The starting design was a 90-residue helical minibinder set against a DUF3168 domain-containing protein from Hyphomicrobiales.

Target: MSHDAGSQLLAALRARLVADAALEALLGGPGRIHDGPPRDAALPYLAIDTVAGRPIGGVGLDLVEHEIVVSAWSRAGGKREALALADRVDLSLAETPPAPAGHRLVSLRLDRRDARLARDRVTAIATLTFRAVTEAP

Starting design: ERRVDRFLRKFAKESEKLSREERLELFKERFREYVRKHSKNPKVRELAEQFLEFAEKLFFPPFASSNPKEDLKILRYIMRKFFRKSRKLQ

The two are predicted to dock like this:
């Protein structure tokens, strides 16, 4: 009832990705998946952020639509490592959708995927934007 | 439950090549036909229209996505909730 659907979804999404052994192998070990942008983190890493929640009401149901951004950061040269991480994230969530505590995940879909080099021309960033719908208890 | 799966399996095949907007409009048509065939209760029919309006809200987020599998999950969710509520009207 009182818990933010966005925070529960973020926690569940992180828990799912942390549990993915193939993803951990690509990241080079544990401790590489962060809630929001880390200040000084070893590369490669993933960062997860919930951008905004939009309530949807009607027919006695209260749903929230979320935009979730997951980014993969890499300095292995070029974009391949970042894209491989992003591909594994997408596949992992499709195989086992997150289970937010106290909420039902109605849908989760990938809306956008892109990749770029940062200003230093060395760091690659692959960005996934997901849309999720949760139902409150 | 099995009737929801049967309905959506037929609908998925019929809507396979439609745009997301066309898919929603076809769903509304087929769902209305289904409800009309299986209930003469005007309150059930009114509830069905309310659920179709709600489905429209779920289908038109700021980012348009053409992912039929996720669309079908949303429609399945809508139908399950409708049948649960319509049962209370009988």
């Amino acid at each position: 009832m009182s818990h933010d659907a966005g925070s529960q979804l973020l926690a569940a999404l992180r828990a799912r990705l942390v549990a993915d052994a193939a993803l951990e192998a690509l990241l080079g070990g544990p401790g590489r998946i962060h809630d929001g942008p880390p200040r000084d983190a070893a590369l490669p890493y993933l960062a997860i952020d919930t951008v905004a929640g939009r309530p949807i009401g009607g027919v006695g149901l209260d749903l929230v639509e979320h935009e979730i951004v997951v980014s993969a950061w890499s300095r292995a040269g070029g974009k391949r490592e970042a894209l491989a991480l992003a591909d594994r994230v997408d596949l992992s969530l499709a195989e086992t959708p997150p289970a937010p505590a106290g909420h039902r995940l109605v849908s989760l879909r990938l809306d956008r995927r892109d990749a770029r080099l940062a200003r230093d021309r060395v760091t690659a960033i692959a960005t996934l934007t997901f849309r999720a719908v949760t139902e409150a208890p | 439950e099995r009737r929801v799966d049967r309905f959506l399996r037929k609908f998925a095949k019929e809507s396979e090549k439609l745009s997301r907007e066309e898919r929603l409009e076809l769903f509304k048509e087929r769902f209305r036909e289904y409800v009309r065939k299986h209930s003469k209760n005007p309150k059930v029919r009114e509830l069905a229209e309310q659920f179709l309006e709600f489905a429209e809200k779920l289908f038109f987020p700021p980012f348009a996505s053409s992912n039929p599998k996720e669309d079908l999950k949303i429609l399945r969710y809508i139908m399950r909730k409708f049948f649960r509520k319509s049962r209370k009207l009988q």

Binder helix 3 lay over the target loop around I56 and V59. Helix 4 crossed the target strands bearing L63, V106 and R109, and the loop between these helices reached target D111 and R131. All structures and outcomes here were predicted, not measured. Each step altered the baseline, the best design up to that point.

## Step 1: L58→T + E70→I

In helix 3, L58 rested against target I56 and L63. In helix 4, E70 lay along target L108 and R109, hydrogen-bonding to the L108 backbone. The variant ranked far worse and could not be placed reliably. Losing either nonpolar bulk or the hydrogen bond may have been responsible.

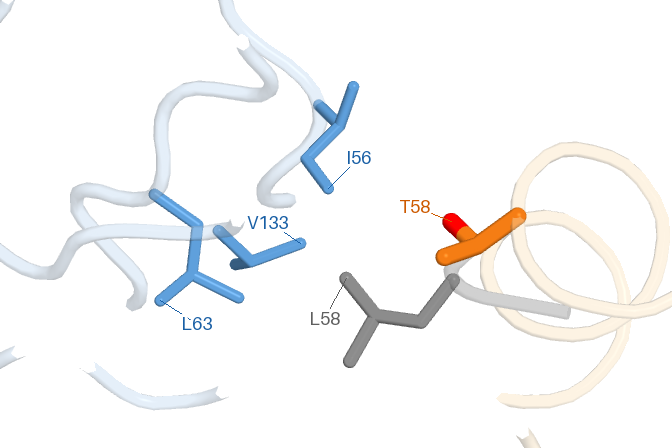
L58→T beside target I56, L63 and V133, with the old side chain gray, the new one orange and target residues blue. The close-ups each come from a single predicted structure, whose polar contacts are dashed; the discussion ignores those that don't recur across predictions.

## Step 2: F63→L + E70→L

Loop residue F63 touched target D111, while E70 bonded to the backbone of target L108. This pair was far inferior by the score, with no dependable binding geometry. Leucine, like isoleucine, could not supply a side-chain hydrogen bond at 70, though the change at 63 confounded that reading.

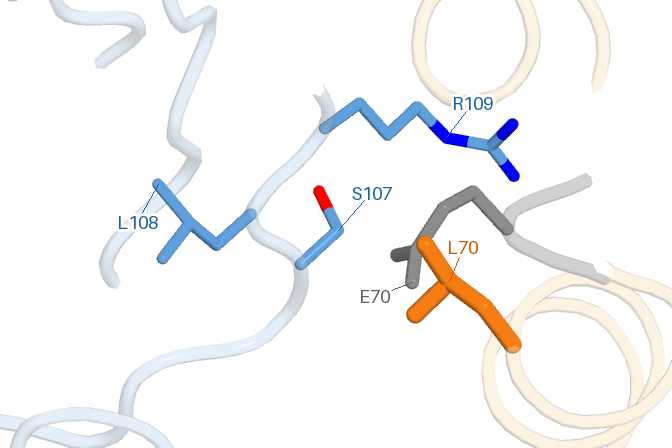
E70→L near target S107, L108 and R109.

## Step 3: F63→L + K85→Y

F63 lay against target D111, and K85 in helix 4 hydrogen-bonded to the backbone of target V59. The design ranked worse. Its placement was uncertain, so the costs of losing the ring and the lysine could not be separated.

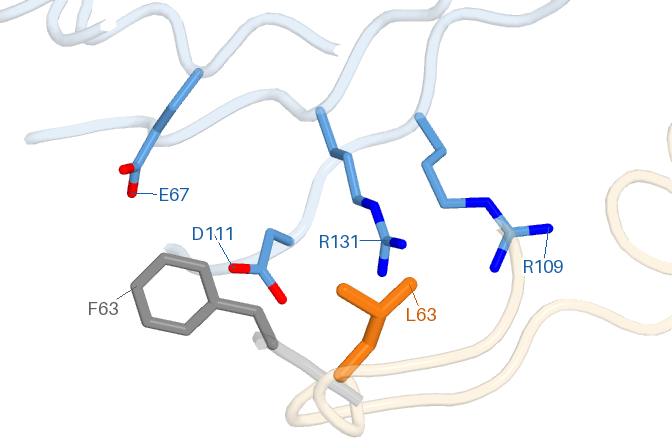
F63→L with target E67, R109, D111 and R131.

## Step 4: Q50→N + L58→F

Q50 in helix 3 grazed target V59, and L58 contacted target I56 and L63. The ranking fell sharply, and no trustworthy arrangement emerged. A rigid ring may have fitted poorly at 58, but the shortened amide could also have contributed.

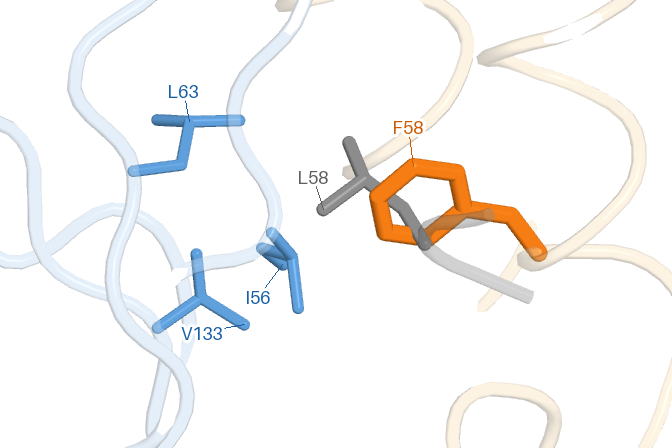
L58→F beside target I56, L63 and V133.

## Step 5: P62→V + Y77→F

Loop residue P62 had no lasting target contact. Y77 in helix 4 covered target L61, L63, V106 and E135, hydrogen-bonding to the last. The variant ranked better and became the baseline.

F77 kept the packing without the hydrogen bond, and V62 brushed target E65 and R131. The largely nonpolar patch may have suited a ring without a hydroxyl, or replacing proline may have relaxed the loop.

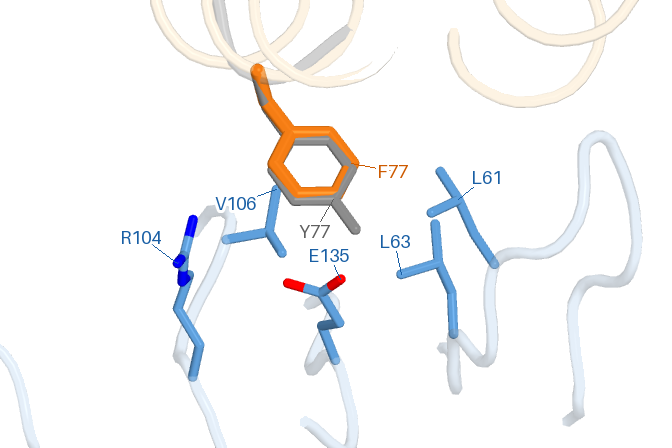
Y77→F among target L61, L63, R104, V106 and E135.

## Step 6: F63→M + D71→E

F63 now only skimmed target R131, while D71 in helix 4 formed a salt bridge with target R109. The result was inferior by the score.

M63 grazed target R109, and E71 found no steady partner. Binder V62 and S65 gained hydrogen bonds to that arginine, but E70 lost its packing there and I74 left target S107. Keeping the charge had not preserved the bridge, suggesting that side-chain length mattered.

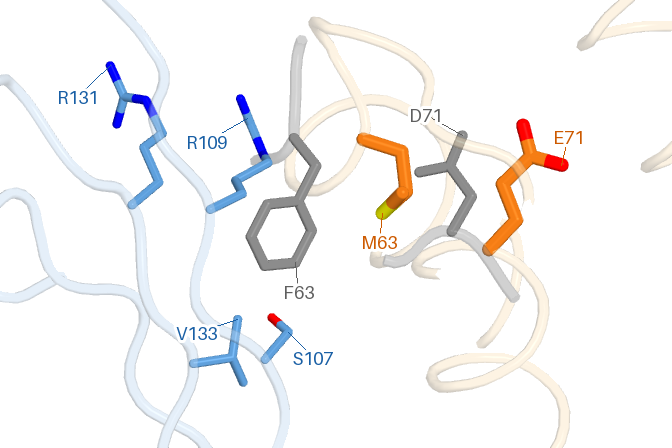
F63→M + D71→E near target S107, R109, R131 and V133.

## Step 7: V62→K + S66→W

V62 lightly touched target E65 and R131, and S66, in the same loop, had no regular contact. These substitutions ranked worse. K62 sat near target R54, where like charges probably repelled, and W66 added bulk without engaging the target.

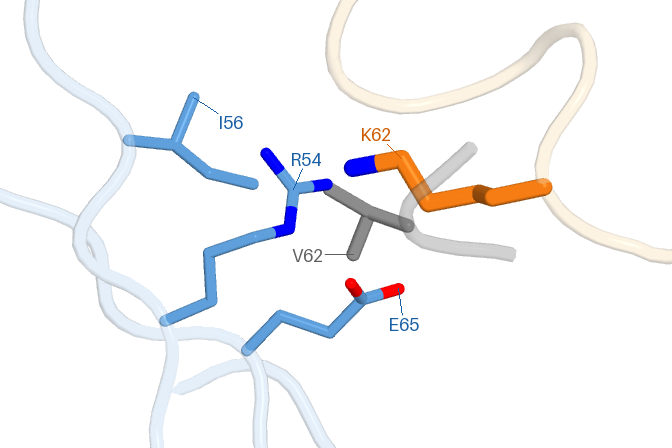
V62→K with target R54, I56 and E65, the old binder overlaid on the new pose.

## Step 8: F63→Y + D71→S

F63 brushed target R131, and D71 paired with target R109. The design proved far inferior by the score.

Neither new side chain held a contact. Binder F77 reached target R104, but F54 left target I56 and K57 lost its hydrogen bond to the target G57 backbone. Removing the salt bridge may have unsettled distant contacts, although the added hydroxyl at 63 remained another possible cause.

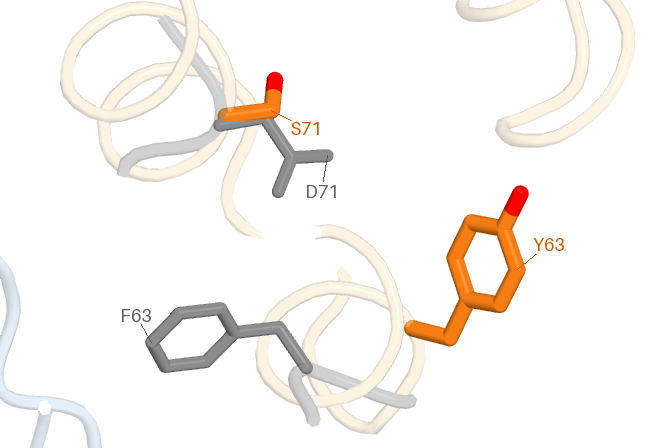
F63→Y + D71→S, with the old binder overlaid on the new pose.

## Step 9: L58→F + F77→Y

L58 packed against target I56 and L63, and F77 against target L61, L63, V106 and E135. The combination ranked worse.

Y77 regained the hydrogen bond to target E135 and touched R104, but left L61 and L63. F58 retained only target I56. Binder F59 reached target V133, while K57 lost its bond to the target backbone. The gains apparently did not repay the lost packing on the target's leucines.

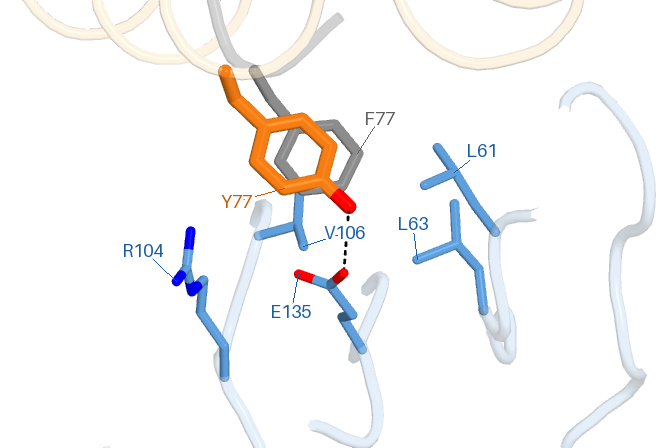
F77→Y among target L61, L63, R104, V106 and E135.

## Step 10: R20→M + D71→G

R20 in helix 2 stood near the like-charged target R109, the salt-bridge partner of D71. The variant ranked far worse, leaving its position on the target unresolved. Any relief from repulsion was probably outweighed by losing the bridge or by glycine weakening the helix.

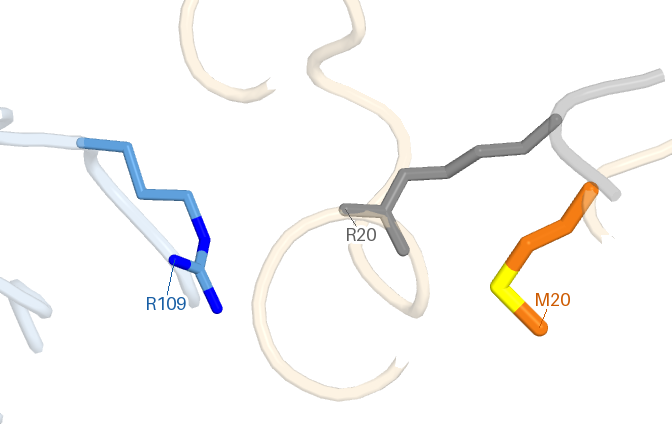
R20→M near target R109.

## Step 11: A64→K + R80→E

Neither loop residue A64 nor R80 in helix 4 contacted the target consistently in the baseline. The pair was superior by the score and was carried forward.

E80 formed a salt bridge with target R104, while K64 stayed unengaged. Binder F63 gained target A132 and F77 gained target R104, though F54 left target L61. Charge reversal was the likelier source of the improvement, but it was not tested alone.

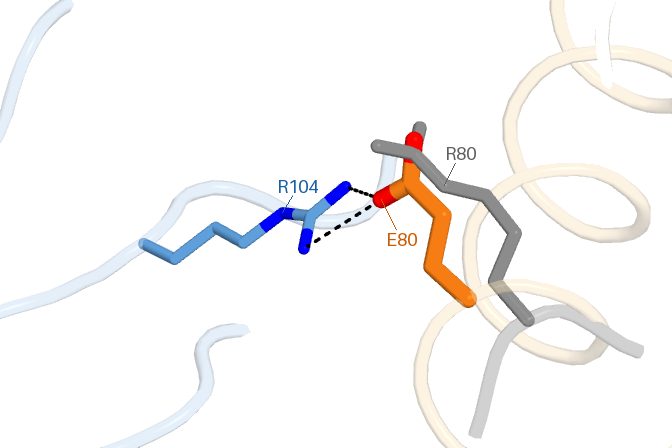
R80→E beside target R104.

## Step 12: V62→F + F77→W

V62 now nestled against target I56, E65 and R131, and F77 covered target L61, L63, R104, V106 and E135. The enlarged side chains ranked far worse. No credible complex was predicted, perhaps because one or both overfilled sites that were already occupied.

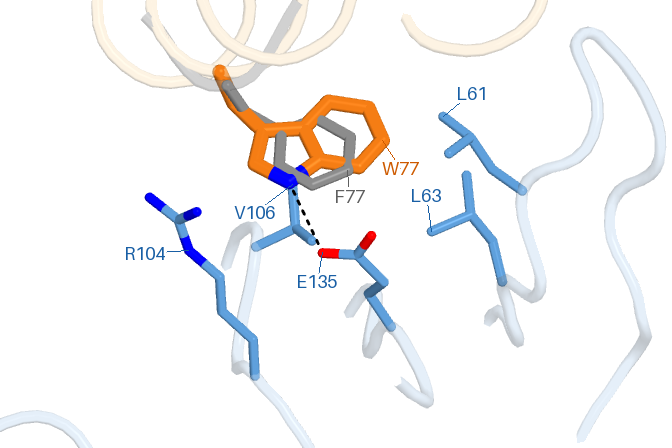
F77→W among target L61, L63, R104, V106 and E135.

## Step 13: D71→Y + E80→G

D71 and E80 formed salt bridges with target R109 and R104, respectively. By the score, the variant was far inferior.

Neither replacement kept a contact, and the binder shifted, separating K57 from target G57 and L58 from target L63. The bridges had plausibly held helix 4 in register.

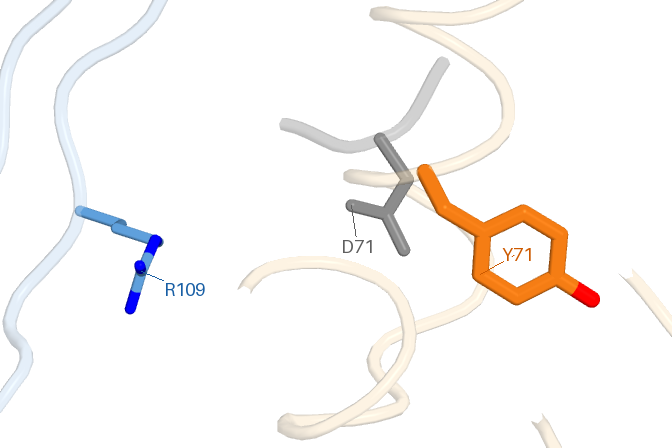
D71→Y near target R109.

## Step 14: Q50→L + D71→S

Q50 made glancing contact with target V59, and D71 bridged to target R109. This design ranked far worse and had no reliable placement. Serine could not replace the acid's charge, a likely cost shared with step 8, though leucine's part was unknown.

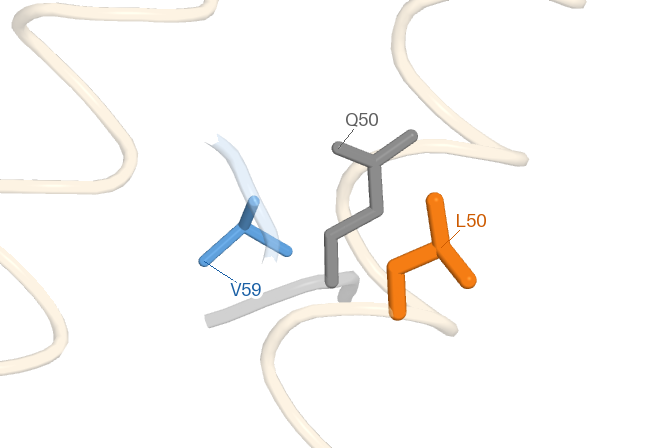
Q50→L near target V59.

## Step 15: F51→H + N67→A

F51 in helix 3 leaned on target V59, and loop residue N67 lay against target R109. A far worse ranking followed, without a convincing docked structure. Polar histidine may have matched the valine poorly, or alanine may have been too short to reach the arginine.

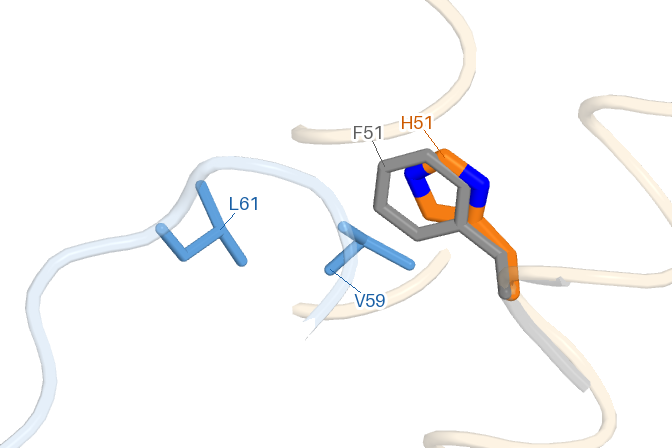
F51→H with target V59 and L61, the variant overlaid on the earlier design's pose.

## Step 16: H38→R + F54→L

H38 in helix 2 had no persistent target contact, whereas F54 in helix 3 spread across target I56, G58, V59 and L63. The variant ranked better and replaced the baseline.

R38 remained unengaged, and L54 touched only target L63. Binder K85 gained packing on target L61, while L58 left target L63. These contacts did not clearly explain the improvement.

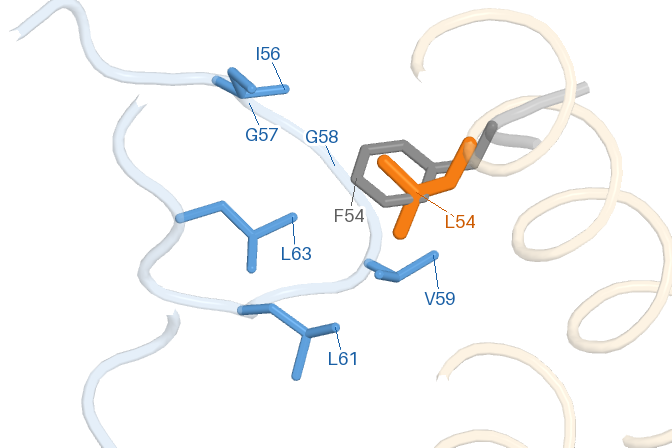
F54→L with target I56, G57, G58, V59, L61 and L63.

## The resulting design

The best design carried H38→R + F54→L + P62→V + A64→K + Y77→F + R80→E. It ranked far better than the start, and its interface was predicted with confidence.

Final design: ERRVDRFLRKFAKESEKLSREERLELFKERFREYVRKRSKNPKVRELAEQFLELAEKLFFPVFKSSNPKEDLKILRFIMEKFFRKSRKLQ

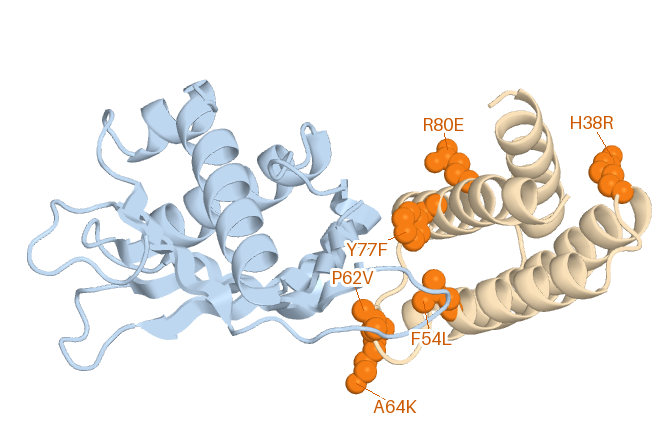
The final complex, with the target pale blue, the binder pale orange and side chains differing from the start as orange spheres.

The predictions favored nonpolar packing flanked by complementary charges, although paired substitutions left each individual preference an inference. On the binder, phenylalanine suited 77, over target L61, L63 and V106, and also 63, which ended against target S107, R109, R131, A132 and V133. F51 covered target V59, while the moderately sized L54, L58 and V62 met target L63, V133 and E65, respectively.

Around this packing, the favored design placed aspartate at 71 opposite target R109 and glutamate at 80 opposite target R104. Binder E70 hydrogen-bonded to target S107, K81 paired with target E135, and K57 and K85 bonded to the backbone of the target loop.

The predictions disfavored every variant that replaced D71 or F63, even conservatively. They also argued against nonpolar residues at 70, threonine or phenylalanine at 58, lysine or phenylalanine at 62, and rings larger than phenylalanine's at 77.